Reading an antibody interface on a bacterial sulfur carrier protein

The target was the bacterial molybdopterin synthase sulfur carrier subunit: MAVKVIIPTALRQYTAGQSTVTVEGATVGEALQQLTAQHPEFGQQIFDAAGQLRSFVNIYRNDDDVRYLDGLQTTISDRDDLSIIPAIAGGL

The starting binder was an antibody Fv: VH: QVQLVQSGAEVKKPGSSVKVSCKASGGSLRNYYIHWVRQAPGQGLEWIGRIIVRYGVPNYNQKFKGRATITADKSTSTAYMELSSLRSEDTAVYYCARADYDDEDFLAYWGQGTLVTVSS VL: QIQLTQSPSSLSASVGDRVTITCSASSSVGVDYWYQQKPGKAPKAWIYYATNLHSGVPSRFSGSGSGTDYTLTISSLQPEDFATYYCQQAGLLTATFGGGTKVEIK

This is the structural model for those sequences.
Amino acid sequence: MAVKVIIPTALRQYTAGQSTVTVEGATVGEALQQLTAQHPEFGQQIFDAAGQLRSFVNIYRNDDDVRYLDGLQTTISDRDDLSIIPAIAGGL
Amino acid sequence: QVQLVQSGAEVKKPGSSVKVSCKASGGSLRNYYIHWVRQAPGQGLEWIGRIIVRYGVPNYNQKFKGRATITADKSTSTAYMELSSLRSEDTAVYYCARADYDDEDFLAYWGQGTLVTVSS
Amino acid sequence: QIQLTQSPSSLSASVGDRVTITCSASSSVGVDYWYQQKPGKAPKAWIYYATNLHSGVPSRFSGSGSGTDYTLTISSLQPEDFATYYCQQAGLLTATFGGGTKVEIK
Repeated sequence: MAVKVIIPTALRQYTAGQSTVTVEGATVGEALQQLTAQHPEFGQQIFDAAGQLRSFVNIYRNDDDVRYLDGLQTTISDRDDLSIIPAIAGGL
Repeated sequence: QVQLVQSGAEVKKPGSSVKVSCKASGGSLRNYYIHWVRQAPGQGLEWIGRIIVRYGVPNYNQKFKGRATITADKSTSTAYMELSSLRSEDTAVYYCARADYDDEDFLAYWGQGTLVTVSS
Repeated sequence: QIQLTQSPSSLSASVGDRVTITCSASSSVGVDYWYQQKPGKAPKAWIYYATNLHSGVPSRFSGSGSGTDYTLTISSLQPEDFATYYCQQAGLLTATFGGGTKVEIK
């Protein structure tokens, strides 16, 4: 499944200036892994050294925060968009 | 054509709170950012924070963390900034500004400003 | 948090002069913007992505720079260009404005 990942402006320097990157994956986690494989420096911005998403990284599948779905195991289809939204969790 | 219309000027006492509104019209799409920027008399621009209206997710300048609360009502296309525990140093013109989703930090559209005066 | 140093804080110049304003960040964030503000008015969007003129901005304006150091240049100053100019740089979670450069008539 090909999915469009929307890149925040402050990180586009790590995706060759692209505002969106199309990747394949059946889940959010797989899509992010493919994105990291295509753009390793981008991956360093969103994942820590242990390979976990940094706490300020929020992933939305369309309108839904994946934390309230299945997290990185949330399924995706070719009709979905993933948005990477940097923010401190809890609205602060 | 995008327009941002802010609520009217306010006079407040120290220790109180103020809530400024910013209604967006024109340019469809619920997928945009509203930033809040203030300017004290004779001073420069100071970023308070922003919210992505689609998701209701704010980010704040650390200086205002704990005092500023930024919210949005997607159904009315209105963003709000509330500043609590007001001091005389908070006297400023408060601006809202809109950034489109494809560039969340470029403040392409500005409201007219809301003067908030804090005096005892 | 990013610290921005904008220089000079003010300058006096004559119509026709070449004016250069600098903006230096404490760390690189990759995105720089400029705004023009006249007294009593809201700021206006001026330059985005360091080099691109916003709609309606005269071609005598240019932006340049990369990394931590950016400039705004006015090739031949006009009467309507007397204003305060602010740079802005945005980090991943925050944005910051420079202190402003007031351009005055000499």

The site spanned a helical patch at target T9 to Q13, a strand surface formed by Y60, S83, I85 and P86, and loops carrying F56, N62, D63 and A87. Below, antibody residues are marked HC (heavy chain) or LC (light chain) and numbered sequentially along each chain, while unmarked residues belong to the target. All structures and binding effects here are computed estimates, and confirming them would take experiments.

1. HC Y55V, in CDR-H2, was predicted to diminish binding relative to the starting design. The tyrosine had rested against target Y60, D63 and I85 and hydrogen-bonded to the backbone of N62. The valine variant could not be placed reliably, so its contacts are unknown, but such a short side chain probably could not span the same surface.

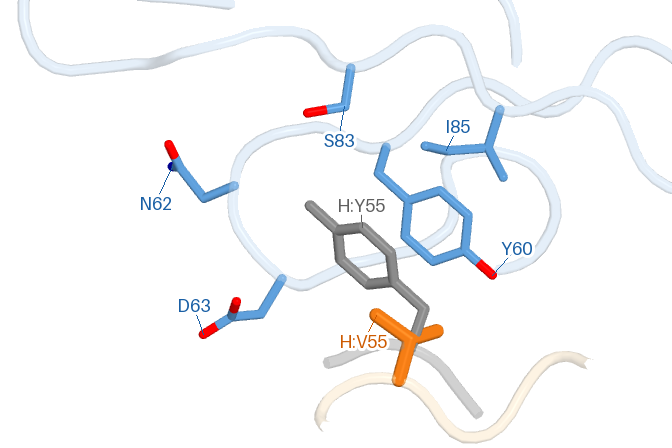
HC Y55V laid onto the earlier design's pose, with the old side chain in gray, the new one in orange, and target Y60, N62, D63, S83 and I85 in blue. These views use one predicted model apiece and draw its polar contacts as dashes; the text goes by what most predictions agree on, which may be fewer bonds.

2. LC Y49F, in CDR-L2, left predicted binding about the same and was not kept. Removing the hydroxyl cost a hydrogen bond to target R12, while the ring still lay against T9. That bond apparently added little, as often happens when water can satisfy the same polar groups.

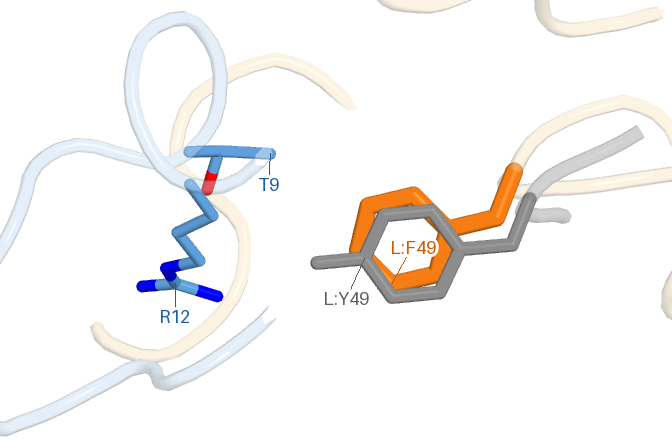
LC Y49F beside target T9 and R12.

3. With LC L92W in CDR-L3, predicted binding was weaker. Leucine had nestled among target A10, L11, F56 and P86. Tryptophan kept most of these neighbors but traded A10 for Q45, suggesting that its broad ring fitted this hydrophobic patch less well.

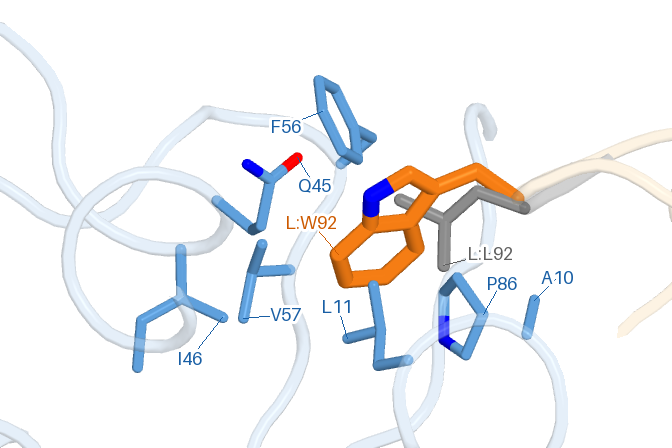
LC L92W among target residues including A10, L11, Q45, F56 and P86.

4. The design combining LC G30D in CDR-L1 with LC L93H in CDR-L3 was a much poorer predicted binder. The glycine had only grazed target Q13, whereas the leucine had packed against F56, P86 and A87. Neither replacement could be positioned with confidence. A polar histidine may have suited that nonpolar surface badly, but exchanging a flexible glycine for a charged residue could also have hurt.

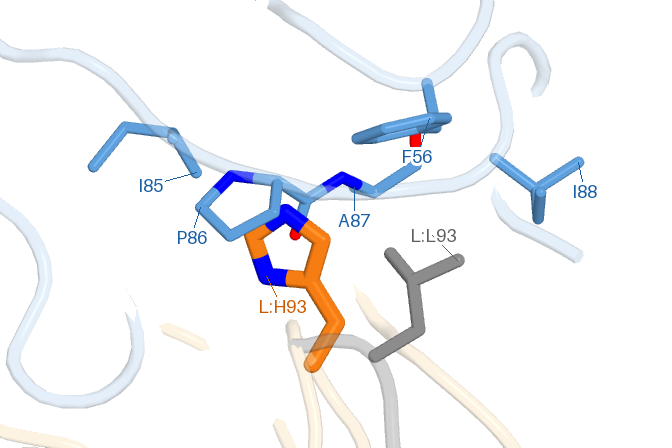
LC L93H laid onto the earlier design's pose, near target F56, I85, P86, A87 and I88.

5. HC P58T, in CDR-H2, was predicted to boost binding, and this design became the current lead. Proline had leaned on target G91, while threonine made only a glancing contact with A87. Elsewhere, HC R30 gained a salt bridge to target D63. Since the threonine itself touched so little, the benefit may have come from freeing the backbone of proline's constraint and letting the loops settle differently.

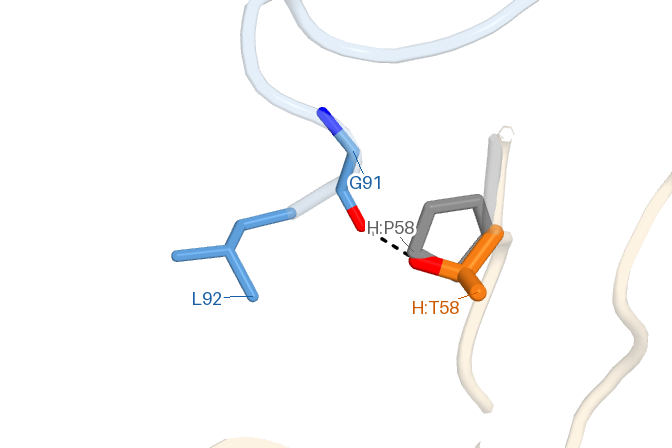
HC P58T with target G91 and L92.

6. HC Y55P made predicted binding far weaker. In the current lead, this tyrosine covered target Y60, D63, S83 and I85 and formed a hydrogen bond with S83. No dependable pose emerged for the variant. Proline offers neither an aromatic face nor a hydroxyl, and it may also have distorted CDR-H2.

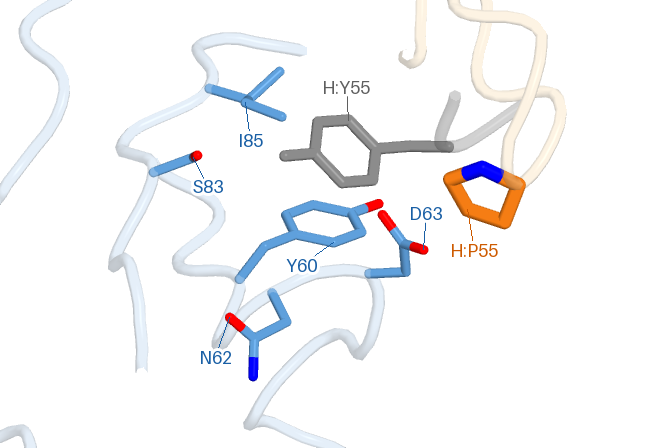
HC Y55P with target Y60, N62, D63, S83 and I85.

7. Pairing HC I52V in CDR-H2 with HC D102N in CDR-H3 gave a better predicted binder, and both mutations joined the current lead. The smaller valine eased away from target I85, which HC V57 now packed against. The asparagine preserved the hydrogen bond from its own backbone to target R12 while removing a negative charge. Either the repacking or the charge change could have helped, and this design could not separate them.

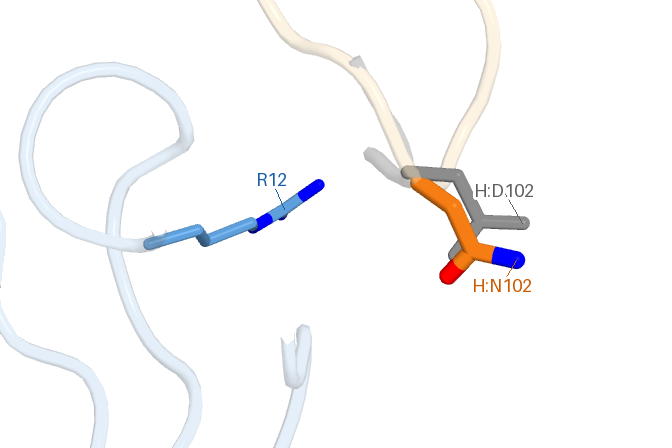
HC D102N beside target R12.

8. The HC Y55L design was expected to be a much weaker binder. Leucine retained contact with target Y60 alone, giving up the packing on D63, S83 and I85 and the hydrogen bonds to S83 and the N62 backbone. Hydrophobic bulk by itself seemed a poor match for this partly polar surface.

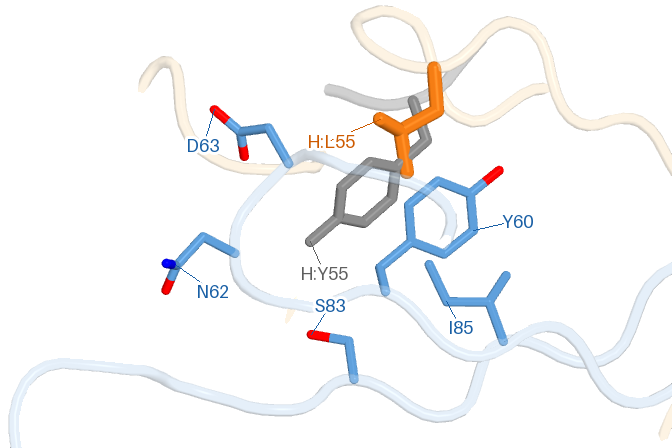
HC Y55L with target Y60, N62, D63, S83 and I85.

9. HC Y55A was predicted to diminish binding sharply. The variant's placement was uncertain, leaving no new contacts to compare. A methyl group presumably could replace neither the ring's packing across target Y60 and I85 nor the tyrosine's hydrogen bonds.

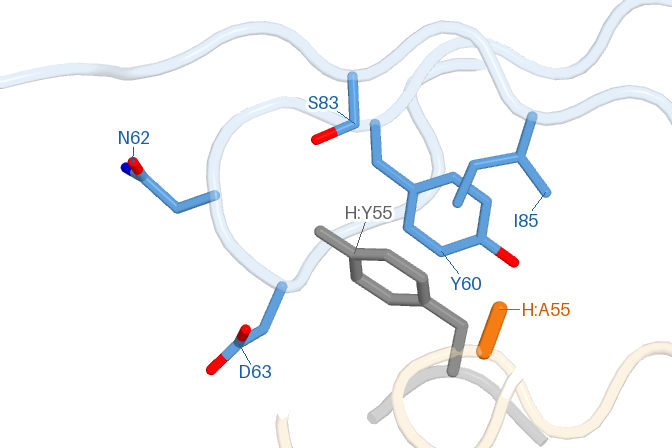
HC Y55A near target Y60, N62, D63, S83 and I85.

10. With HC E104D in CDR-H3, predicted binding was far stronger, and the mutation was carried into the current lead. Glutamate had touched target P8 and T9 and hydrogen-bonded to both the side chain and backbone of T9. Aspartate let go of P8, kept the T9 interactions and added a bond to T9 from its own backbone. HC N102 also gained a hydrogen bond to target S19. The charge was unchanged, so the shorter side chain probably helped by drawing the loop closer to the start of the helix, where exposed backbone NH groups tend to welcome a carboxylate.

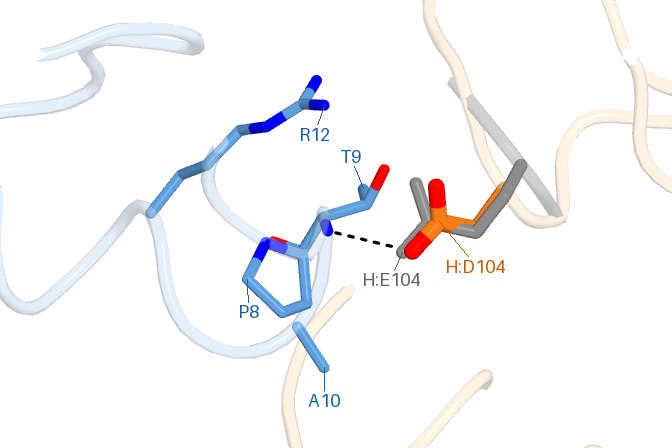
HC E104D beside target P8, T9, A10 and R12.

11. HC Y55H together with the reversion HC N102D left predicted binding essentially unchanged, and the current lead stayed. Histidine held on to target Y60, D63 and the N62 backbone bond, but lost S83 and I85. Aspartate kept the bonds to R12 and S19. Nearby, HC V52 packed onto I85, and HC R54 swapped its N62 backbone bond for packing there and a salt bridge to D81. LC Y49 lost its bond to R12. A polar aromatic ring may have covered much of tyrosine's role, though the second mutation or the shifted neighbors could have masked a cost.

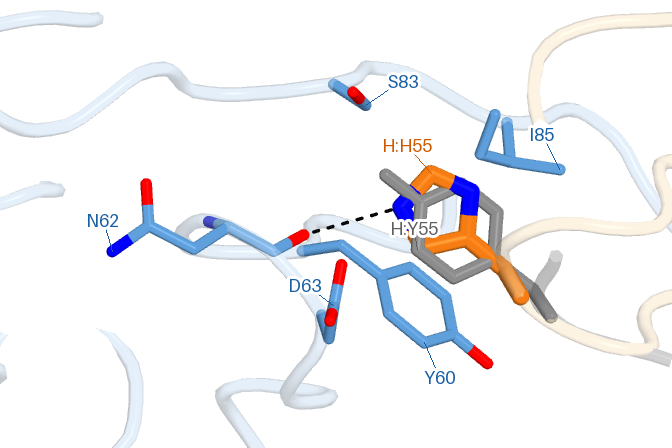
HC Y55H with target Y60, N62, D63, S83 and I85.

12. HC R30E, in CDR-H1, produced a poorer predicted binder. Arginine had formed a salt bridge with target D63, whereas glutamate found no lasting partner, and HC R54 lost its bond to the N62 backbone. Reversing the charge probably turned attraction to this acidic loop into repulsion.

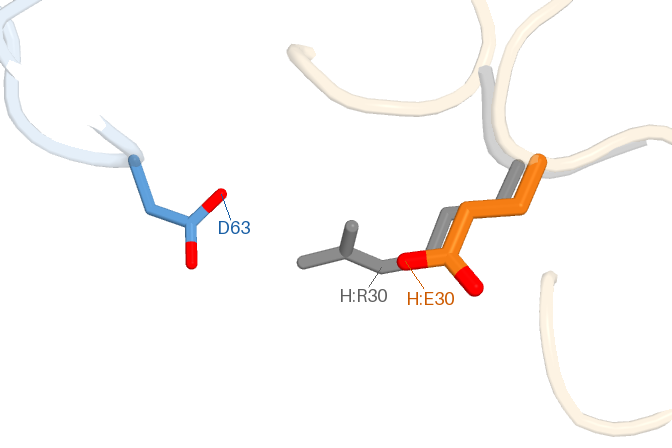
HC R30E with target D63.

13. Combining HC Y55L with HC D104Q was predicted to diminish binding greatly. Leucine reached target Y60, D63 and I85 but made none of tyrosine's hydrogen bonds. Glutamine touched P8 and, at T9, kept only the bond to the target backbone, while HC N102 lost its bond to S19. HC Y55L had already been very costly in an earlier lead, so the share due to the longer, neutral glutamine was unclear.

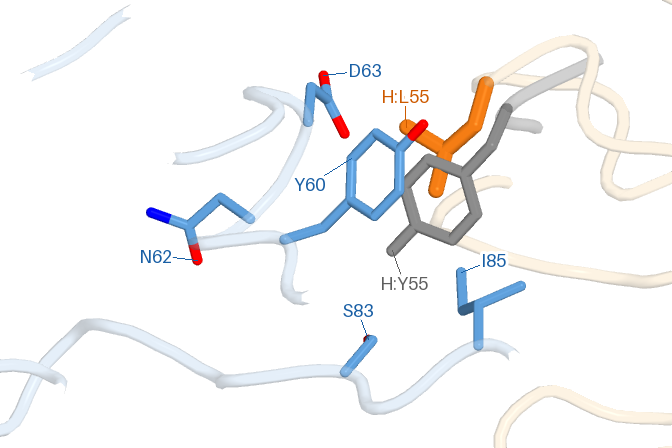
HC Y55L alongside target Y60, N62, D63, S83 and I85.

14. After LC V31T in CDR-L1, predicted binding was weaker. Valine had sat against target T9, but the similarly shaped threonine made no consistent contact. LC Y49 also lost its packing on T9, LC L92 its packing on A10, and HC N102 its bond to S19. Swapping a methyl for a hydroxyl seemed to loosen the fit around the whole helical patch.

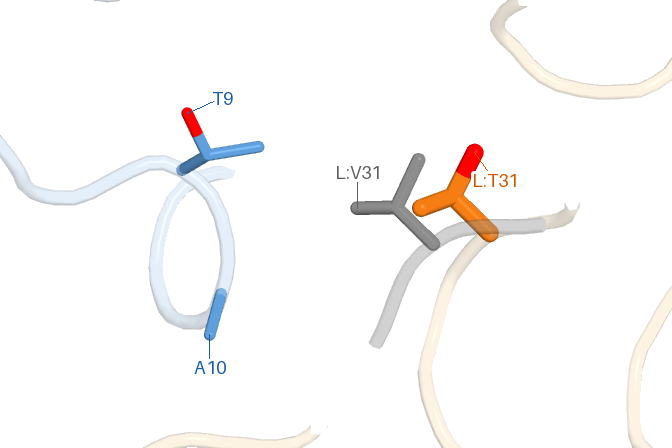
LC V31T near target T9 and A10.

15. HC Y55S yielded a much poorer predicted binder. Serine touched only target Y60 and made neither of tyrosine's hydrogen bonds. HC N102 lost its bond to S19, although framework residue HC K65 picked up a contact with target L92. A hydroxyl was apparently of little use without a ring to extend its reach.

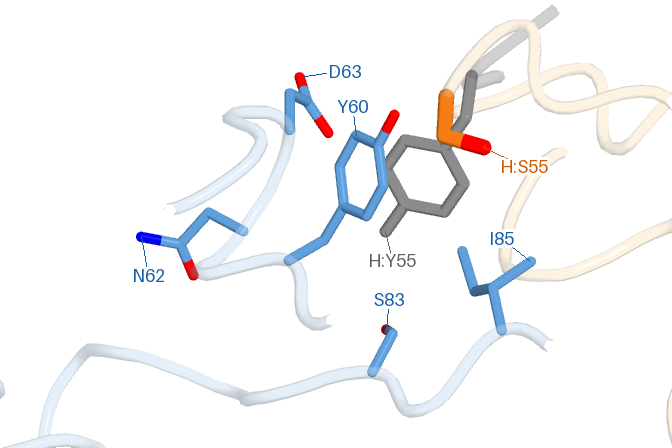
HC Y55S with target Y60, N62, D63, S83 and I85.

16. The design carrying HC V57F, in CDR-H2, was expected to be a far weaker binder. Phenylalanine kept valine's contacts with target Y60 and I85 and added N58 and A87. However, HC R54 lost its N62 backbone bond and HC Y55 came away from D63. The larger ring probably gained its extra contacts by displacing more valuable neighbors.

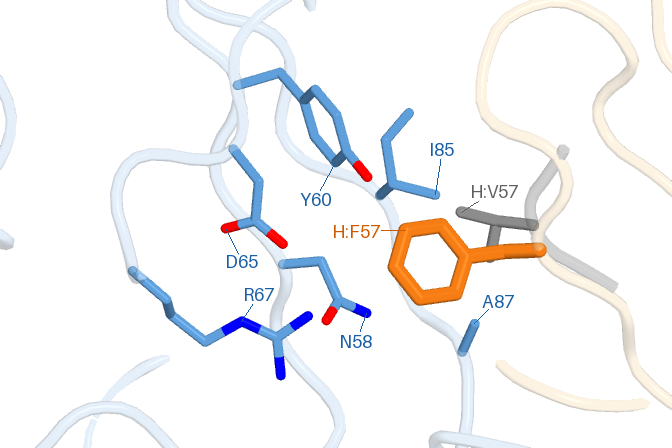
HC V57F among target residues including N58, Y60, I85 and A87.

17. With HC R54K in CDR-H2 and HC D103N in CDR-H3, predicted binding was weaker. Lysine preserved the salt bridge to target D63 but not arginine's bond to the N62 backbone. HC position 103 stayed peripheral, brushing T9 before and both T9 and R12 afterward, and LC L92 lost contact with A10. Losing arginine's branched hydrogen-bonding group is a plausible cause, but neither mutation was tested alone.

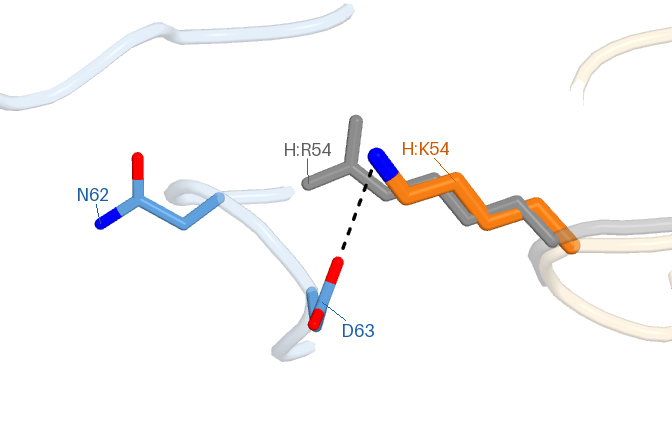
HC R54K beside target N62 and D63.

The best design overall was design 10, a far better predicted binder than the start, with a confidently modelled interface. It carried HC I52V, HC P58T, HC D102N and HC E104D: VH: QVQLVQSGAEVKKPGSSVKVSCKASGGSLRNYYIHWVRQAPGQGLEWIGRIVVRYGVTNYNQKFKGRATITADKSTSTAYMELSSLRSEDTAVYYCARADYNDDDFLAYWGQGTLVTVSS VL: QIQLTQSPSSLSASVGDRVTITCSASSSVGVDYWYQQKPGKAPKAWIYYATNLHSGVPSRFSGSGSGTDYTLTISSLQPEDFATYYCQQAGLLTATFGGGTKVEIK

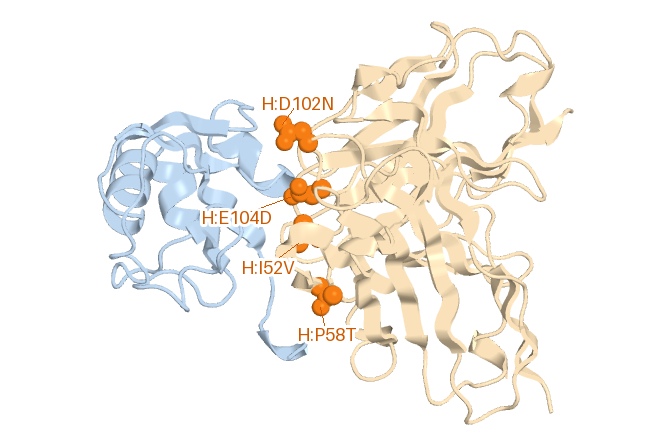
The final complex, with the target in pale blue, the binder in pale orange and side chains that differ from the start as orange spheres.

On the target's strands and the N62–D63 loop, the predictions favored an aromatic residue able to hydrogen-bond at HC 55. Tyrosine filled that role, and histidine was tolerated in a paired mutation. Around it, they favored a compact valine at HC 57, threonine over proline at HC 58, and arginine facing target D63 at HC 30 and probably HC 54. HC V52 and HC N102 were supported only as a pair.

At the helical patch, the predictions favored a short aspartate at HC 104 bonding to target T9, with nonpolar support from LC V31. Either tyrosine or phenylalanine served at LC 49. Leucine suited the hydrophobic surface around target P86 at LC 92 and, less certainly, at LC 93.

The changes to avoid, by these predictions, were small or aliphatic residues at HC 55, a negative charge at HC 30, added polarity at LC 31, and bulky rings at HC 57 or LC 92.